The target was the DUF2750 domain-containing protein from Plesiomonas shigelloides.

Target sequence: MSQLGNDLQANLALFAAETQQTGVVWGLCQDEVDWLSMESTQFEDGEVMPFWSNEADARVHCDEEWADFVPTPIPLNLFMNEWLLTLTEDGVLLGLNWNTDLEGDELEPEAVAKLFI

Starting nanobody, numbered sequentially along the chain: QVQLVESGGGLVQAGDSLRLACAASGIKFEYSDMGWFRQAPGKEREYIARIISVLGKTYYADSVKGRYTISRDNAKNTAYLQMNSLKPEDTANYYCAAYDYIDDDDDYDDFDYWGQGTQVTVSS

The predicted pose of the binder on its target:
Amino acid sequence: MSQLGNDLQANLALFAAETQQTGVVWGLCQDEVDWLSMESTQFEDGEVMPFWSNEADARVHCDEEWADFVPTPIPLNLFMNEWLLTLTEDGVLLGLNWNTDLEGDELEPEAVAKLFI
Amino acid sequence: QVQLVESGGGLVQAGDSLRLACAASGIKFEYSDMGWFRQAPGKEREYIARIISVLGKTYYADSVKGRYTISRDNAKNTAYLQMNSLKPEDTANYYCAAYDYIDDDDDYDDFDYWGQGTQVTVSS
Repeated sequence: MSQLGNDLQANLALFAAETQQTGVVWGLCQDEVDWLSMESTQFEDGEVMPFWSNEADARVHCDEEWADFVPTPIPLNLFMNEWLLTLTEDGVLLGLNWNTDLEGDELEPEAVAKLFI
Repeated sequence: QVQLVESGGGLVQAGDSLRLACAASGIKFEYSDMGWFRQAPGKEREYIARIISVLGKTYYADSVKGRYTISRDNAKNTAYLQMNSLKPEDTANYYCAAYDYIDDDDDYDDFDYWGQGTQVTVSS
């Protein structure tokens, strides 16, 4: 059962708190190389990648069309120093701790970095 | 202890192809950036290509773009450099390099570890 509910601001705050405590961010990856992304619902022609601060919260989405994806750890320093830069270069947004209904904001990498300041 | 071992070098004719391999140990390969450099006699070491851990993004020096392809196999802890349409000016000692984000270094263009090199000689 996911700890992420309908308080999207609480879910976002939890992302920063848990990743700073554990040093780990969780994305969804298949075949060890193909990271999940999807078309933005909030921005025309946008692409968004979801991430979670807890493995179990990511794993709840690994069924149906996403059954081949596996929660995959990213060290927090790699996330902050290379993932955010690469996603900025590609114009890709991030979803952080989307709940079980995939509800949450789509954030620019710069906004994500500011969560840790 | 980190070790990078290049292989696949040799003597070839102009226009030939050659594939170099770099076997890595002692690092978390899936979180590392890998690069290839070369050094011809009497010249400074030249950056050729880099493949980063994030999304497998690749980057190339202009001198080799379109002819060389860098790749990686995380299951084998190995990076590769496919070199096509080789020219005599590609003759050099080719070095594999690695940057390991676990060491908490913010400068992504500073490779921490280097191999011993493998010689590629292209005759006309």

All structures were computer models, and effects on binding were predicted from their interfaces rather than measured.

The first candidate, V54E+D104Q, ranked far below the starting nanobody. In CDR2, binder Val54 had rested against target Glu82, Trp83 and Thr86, while Asp104 in CDR3 only grazed target Asn77. The candidate could not be placed reliably on the target. A new carboxylate near Glu82 may have been repelled, though the two substitutions were not separated.

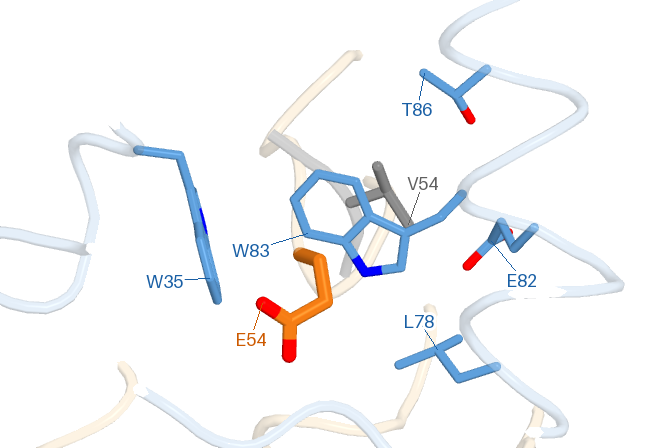
V54E laid onto the earlier pose near target Glu82, Trp83 and Thr86, with the old side chain gray, the new one orange and target residues blue. Only one of the repeated predictions is pictured each time, with dashes for its possible hydrogen bonds; the text counts only contacts that most of the models share.

V54Q was predicted to strengthen binding and became the baseline. The pose shifted, and binder Gln54 lay against target Trp35, Ile74 and Leu78, hydrogen bonding to Trp83 and the Pro73 backbone. Binder Lys57 switched its salt bridge from target Asp90 to Glu89. The neutral amide probably helped by forming hydrogen bonds that a valine side chain cannot make.

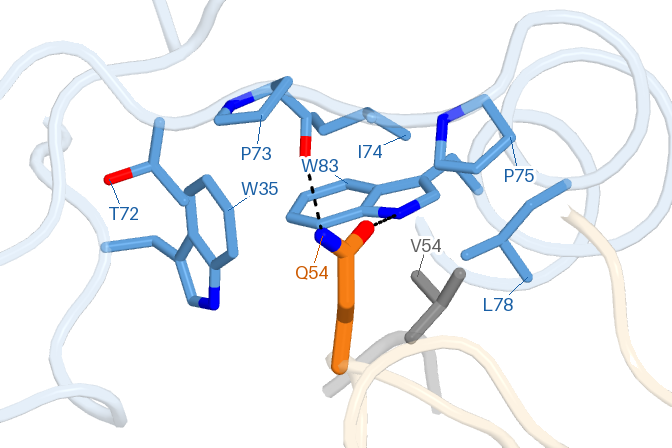
V54Q, with the old binder laid onto the new pose, among target Trp35, Pro73, Ile74, Leu78 and Trp83.

The calculation strongly disfavored Y31H+Y59Q. In CDR1, Tyr31 had covered target Pro73 and Pro75, whereas the smaller histidine reached only Pro75. Binder Tyr59 had hydrogen bonded to target Glu82, but glutamine found no lasting partner, and the pose moved. Either loss could have accounted for the drop.

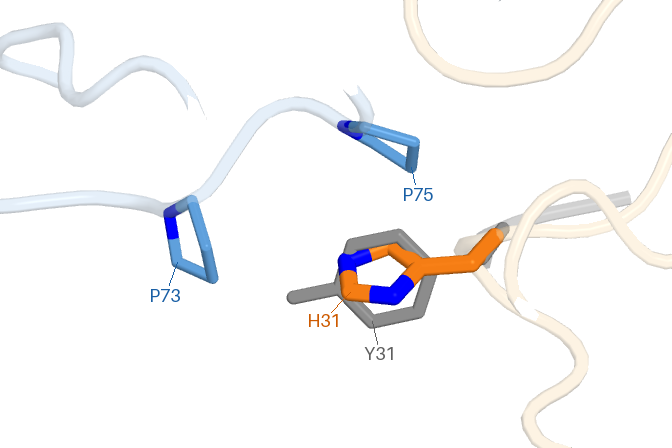
Y31H beside target Pro73 and Pro75.

With E30F+Y101W, predicted affinity was higher, and both substitutions were carried forward. Binder Glu30 had made no stable contact, while Phe30 lay against target Glu32, Trp35 and Thr72. In CDR3, Trp101 kept the tyrosine's contacts with target Pro75, Asn77 and Leu78 and extended to the helical residues Asn81 and Glu82. Both rings plausibly buried more surface, but their shares of the gain were unresolved.

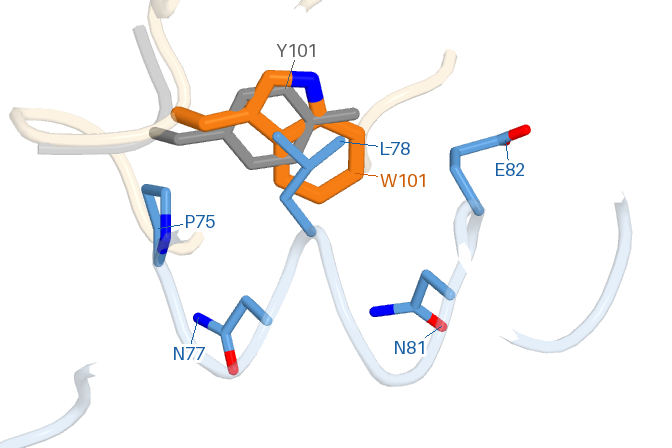
Y101W with target Pro75, Asn77, Leu78, Asn81 and Glu82.

Y31W+D105I ranked lower than the baseline. Binder Trp31 retained target Pro73 but lost Pro75, and binder position 105 had no persistent partner as either aspartate or isoleucine. The larger ring seemed to fit the two prolines less well than tyrosine, although an indirect effect of D105I remained possible.

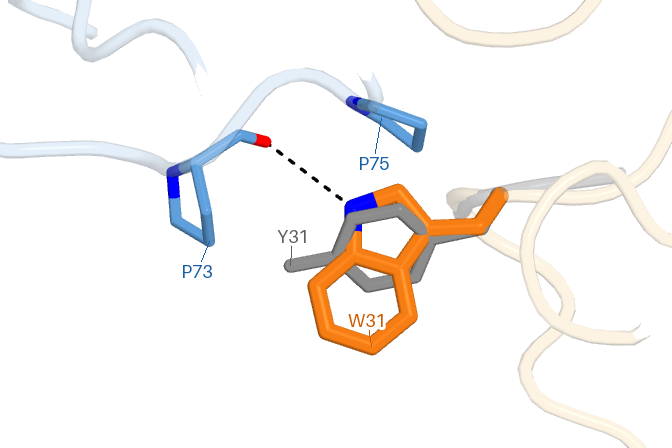
Y31W next to target Pro73 and Pro75.

I52L+Q54S was favored by the calculation and replaced the baseline. Binder Leu52 touched target Glu82, as isoleucine had. The pose shifted, and binder Ser54 gave up the glutamine's contacts around target Trp35 and Pro73 to sit against Glu82 and Trp83. Its hydroxyl hydrogen bonded to Glu82 and Thr86, and its backbone also bonded to Glu82. Binder Tyr31 gained target Leu78 and a hydrogen bond to the Pro73 backbone. A small hydrogen bond donor appeared to suit this helical surface, even though binder Asp33 came near the like charge of target Glu82. Leu52 may also have contributed.

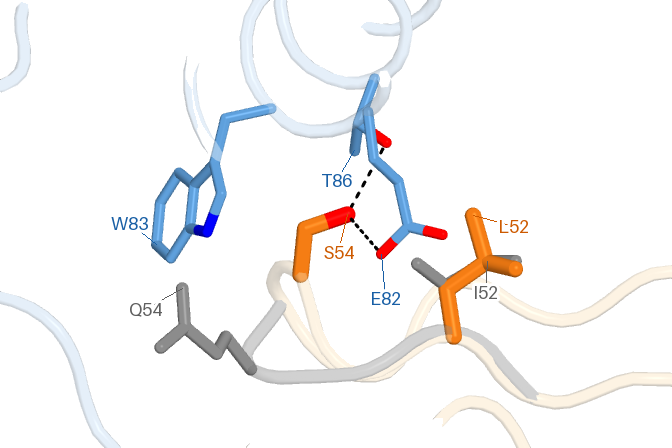
I52L+Q54S, with the old binder laid onto the new pose, beside target Glu82, Trp83 and Thr86.

L52I+S53R was predicted to weaken binding greatly. Binder Leu52 and Ser53 had touched target Glu82 and Leu78, respectively, and the candidate gave no trustworthy complex. Since isoleucine had been accommodated at position 52 earlier, the likelier cause was a long, charged arginine crowding the space beside Leu78.

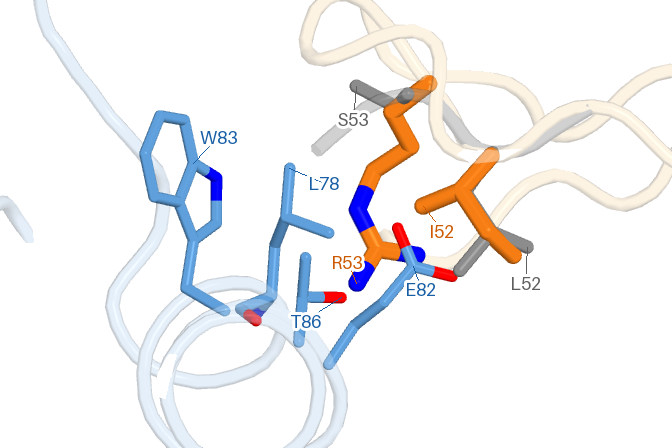
L52I+S53R overlaid on the earlier pose, with target Leu78, Glu82, Trp83 and Thr86.

S54L+W101S ranked far lower, and no dependable binding arrangement emerged. Leucine removed the binder hydroxyl that had bonded to target Glu82 and Thr86, while serine removed the indole that had covered target Asn77, Leu78, Asn81 and Glu82. Added bulk at one site, lost bulk at the other, or both could have been responsible.

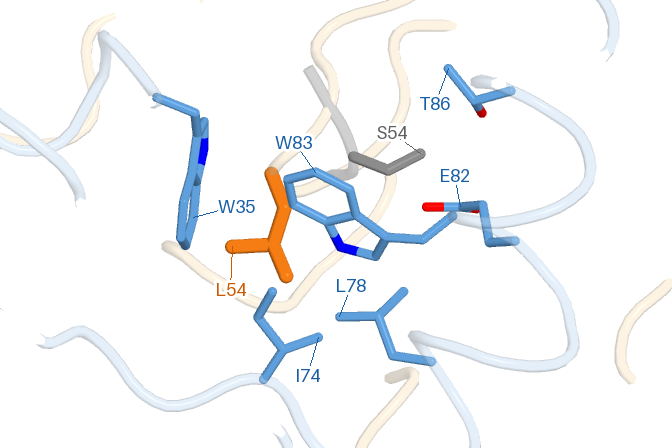
S54L placed on the earlier pose among target Trp35, Leu78, Glu82, Trp83 and Thr86.

Predicted affinity was lower for F30Q+L55M. Binder Gln30 held none of the phenylalanine's contacts with target Glu32, Trp35 and Thr72, and framework Asn74 lost its hydrogen bond to the target Glu32 backbone. Binder Met55 kept target Trp83 and Thr86 and reached Leu87, but gave up the leucine's contacts with Trp35 and Met49. Both positions thus withdrew from Trp35, which may have been the cost.

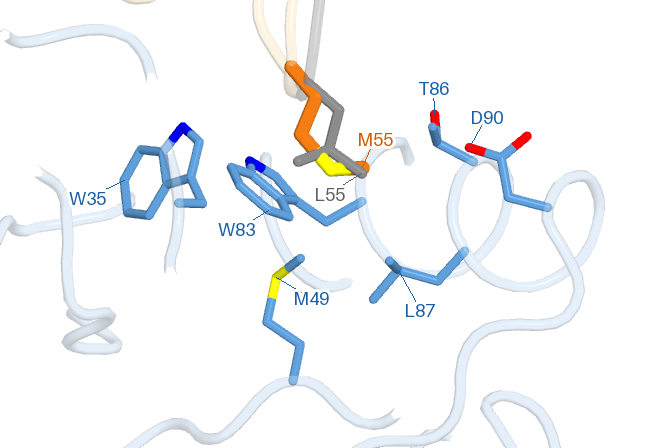
L55M with target Trp35, Met49, Trp83, Thr86 and Leu87.

S54D was strongly disfavored. The serine's hydrogen bonds to target Glu82 and Thr86 disappeared, and binder Asp54 instead contacted and hydrogen bonded to target Trp35 and Trp83. Binder Tyr31, Leu55 and Tyr59 also lost packing against target Leu78, Met49 and Glu89, respectively. This single substitution suggested that a negative charge at position 54 was poorly tolerated near Glu82, consistent with the earlier candidate containing V54E.

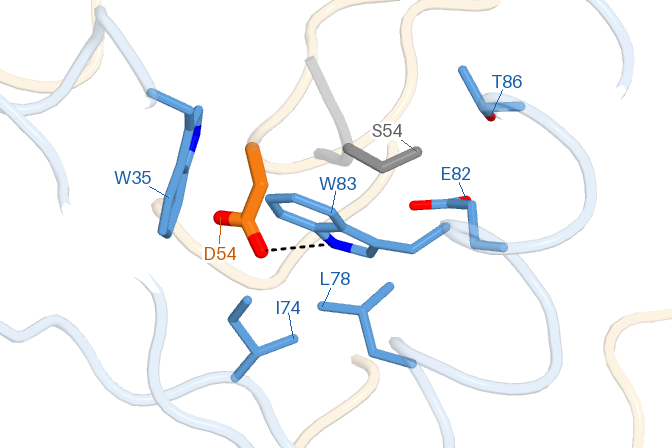
S54D among target Trp35, Glu82, Trp83 and Thr86.

F30L+S54N fell far below the baseline in the ranking. Binder Leu30 did not maintain the phenylalanine's contacts with target Glu32, Trp35 and Thr72, so hydrophobicity alone appeared insufficient there. Binder Asn54 preserved the backbone hydrogen bond to target Glu82 and the bond to Thr86, but lacked the serine's side-chain bond to Glu82. Binder Leu55 and Tyr59 lost packing against target Thr86 and Glu89, respectively. Neither substitution could be singled out.

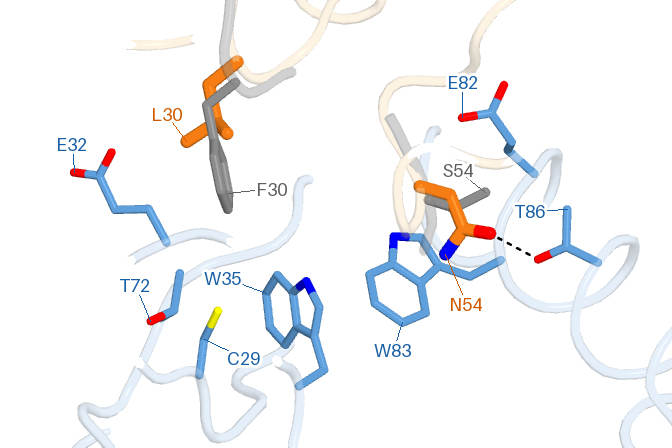
F30L+S54N with target Glu32, Trp35, Thr72, Glu82 and Thr86.

For K57H+W101K, predicted affinity was much lower. Binder His57 still touched target Thr86, but a hydrogen bond replaced the lysine's salt bridge to Asp90. Binder Lys101 formed a salt bridge with target Glu82 and kept Leu78, while losing the tryptophan's hold on Asn77 and Asn81. The new charge pair apparently did not make up for the combined losses, despite the acidity of this surface.

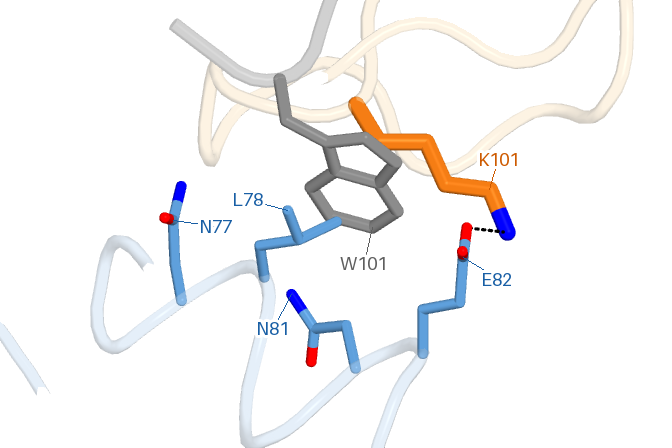
W101K beside target Asn77, Leu78, Asn81 and Glu82.

Y31K was predicted to weaken binding sharply. Binder Tyr31 had lain across target Pro73, Pro75 and Leu78 and hydrogen bonded to the Pro73 backbone. With lysine, the binder's position on the target was uncertain. A flexible, charged chain was presumably a poor replacement for a flat ring on this largely nonpolar patch, and here no second substitution clouded the result.

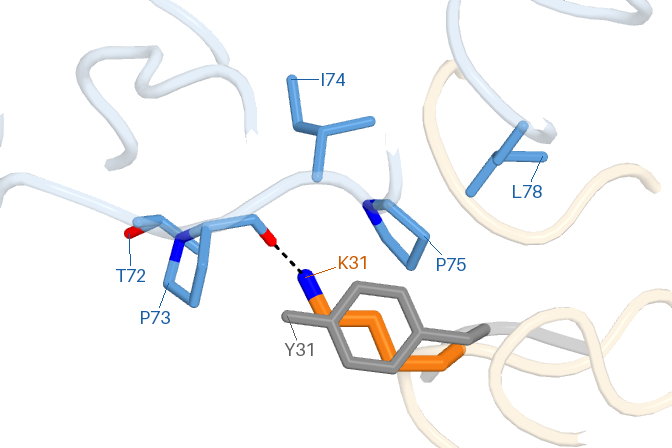
Y31K near target Pro73, Pro75 and Leu78.

The calculation heavily disfavored S54V+L55N. Binder Val54 still touched target Glu82, Trp83 and Thr86, but without the serine's hydrogen bonds. Binder Asn55 only brushed target Val33 and Trp35, where leucine had nestled among Trp35, Met49, Trp83 and Thr86. Binder Tyr31 also lost target Leu78. The pair seemed to have the polarity reversed at both sites for this pose.

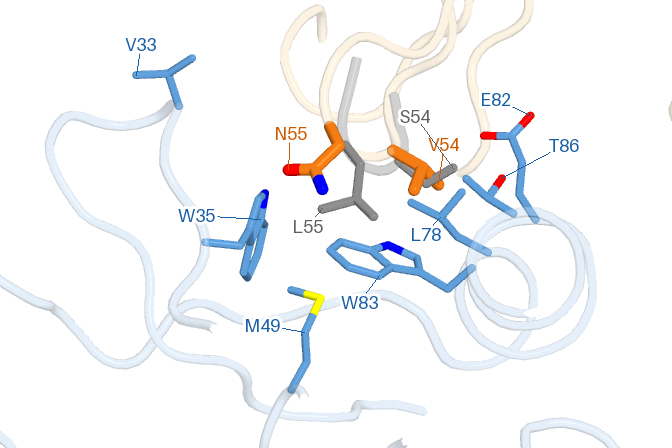
S54V+L55N with target Val33, Trp35, Met49, Glu82, Trp83 and Thr86.

S54V+W101Y, which restored two starting residues, ranked much lower. Binder Val54 again made contact without hydrogen bonding. Binder Tyr101 retained target Leu78 and Glu82 but lost Asn77, Asn81 and the hydrogen bond to Glu82. The result supported Ser54 and Trp101 as a pair without showing which mattered more.

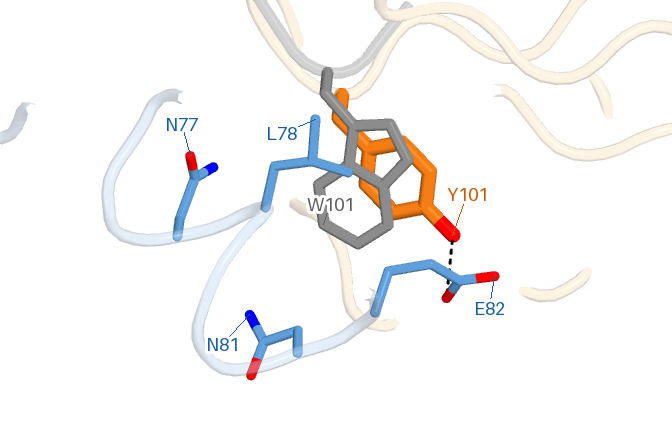
W101Y next to target Asn77, Leu78, Asn81 and Glu82.

L52F lowered predicted affinity. Binder Phe52 touched target Glu82 just as leucine had, so its own contacts did not explain the decline. Elsewhere, binder Tyr59 lost its hydrogen bond and packing with target Glu89, and binder Asn74 lost its bond to the target Glu32 backbone. The larger ring may have disturbed how the nanobody sat.

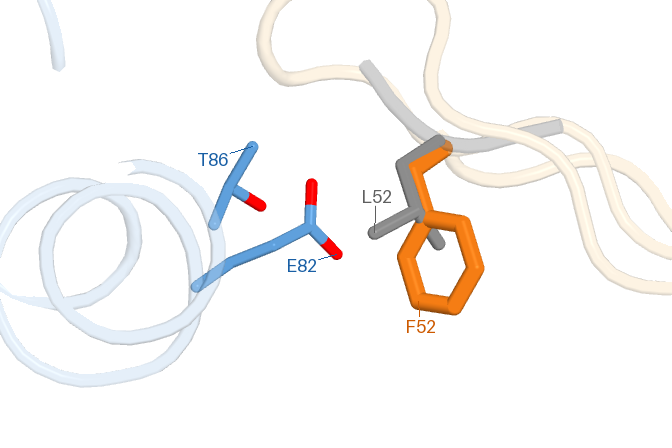
L52F beside target Glu82 and Thr86.

F30V+Y31R was disfavored by a wide margin. The two CDR1 rings had together covered target Glu32, Trp35, Thr72, Pro73, Pro75 and Leu78, and without them no reliable pose was found. Loss of that aromatic surface was the likely cause, in line with the other replacements of Phe30 and Tyr31.

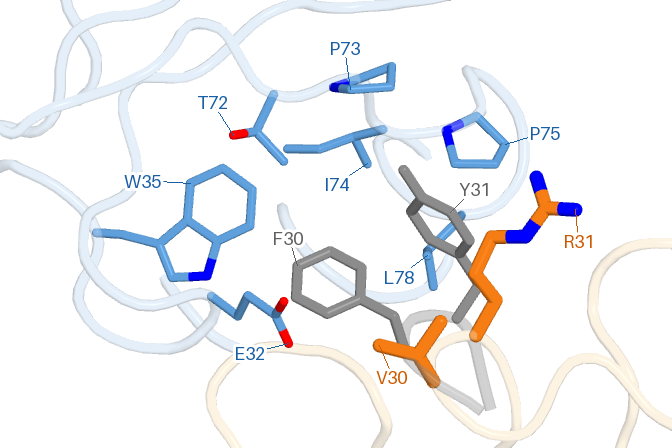
F30V+Y31R with target Glu32, Trp35, Thr72, Pro73, Pro75 and Leu78.

The best design overall was the baseline established by I52L+Q54S. It differed from the starting nanobody by E30F+I52L+V54S+Y101W, ranked far above it, and had a confidently predicted interface.

Final sequence: QVQLVESGGGLVQAGDSLRLACAASGIKFFYSDMGWFRQAPGKEREYIARILSSLGKTYYADSVKGRYTISRDNAKNTAYLQMNSLKPEDTANYYCAAYDWIDDDDDYDDFDYWGQGTQVTVSS

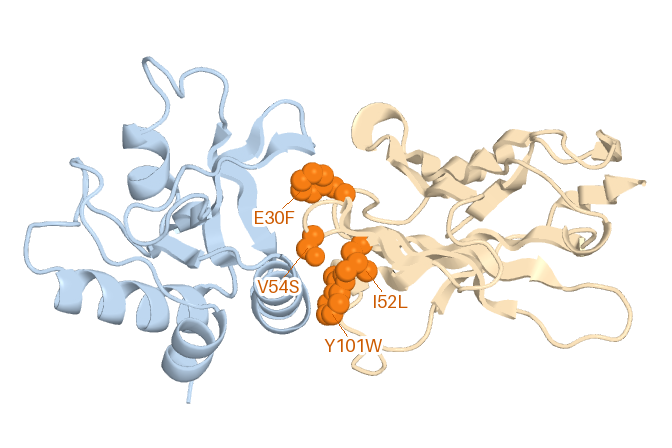
The whole final complex, with the target pale blue, the binder pale orange and the side chains that differ from the start as orange spheres.

Taken together, the predictions favored aromatic residues in CDR1 and CDR3 combined with a closely fitted CDR2. Binder Phe30 covered the target patch around Trp35, Tyr31 spanned target Pro73, Pro75 and Leu78, and Trp101 lay along the helical surface from target Asn77 to Glu82. At binder position 54, a neutral hydrogen bond donor was preferred: glutamine improved on valine, and serine, introduced with Leu52 and bonded to target Glu82 and Thr86, ranked higher still. The favored design also kept a nonpolar Leu55 against target Trp35, Met49 and Trp83, a positive Lys57 paired with target Asp90, and Tyr59 bonded to target Glu89.

The clearest things to avoid, each isolated by a single substitution, were aspartate at binder position 54, lysine at 31 and phenylalanine at 52. Paired substitutions argued more tentatively against losing the ring at 30, exchanging Tyr31 for other rings, placing arginine at 53, making 54 nonpolar or 55 polar, and replacing Trp101. Although the target site was acidic, every candidate that introduced lysine or arginine ranked far lower, so the predictions favored well-fitted rings and specific hydrogen bonds over new positive side chains.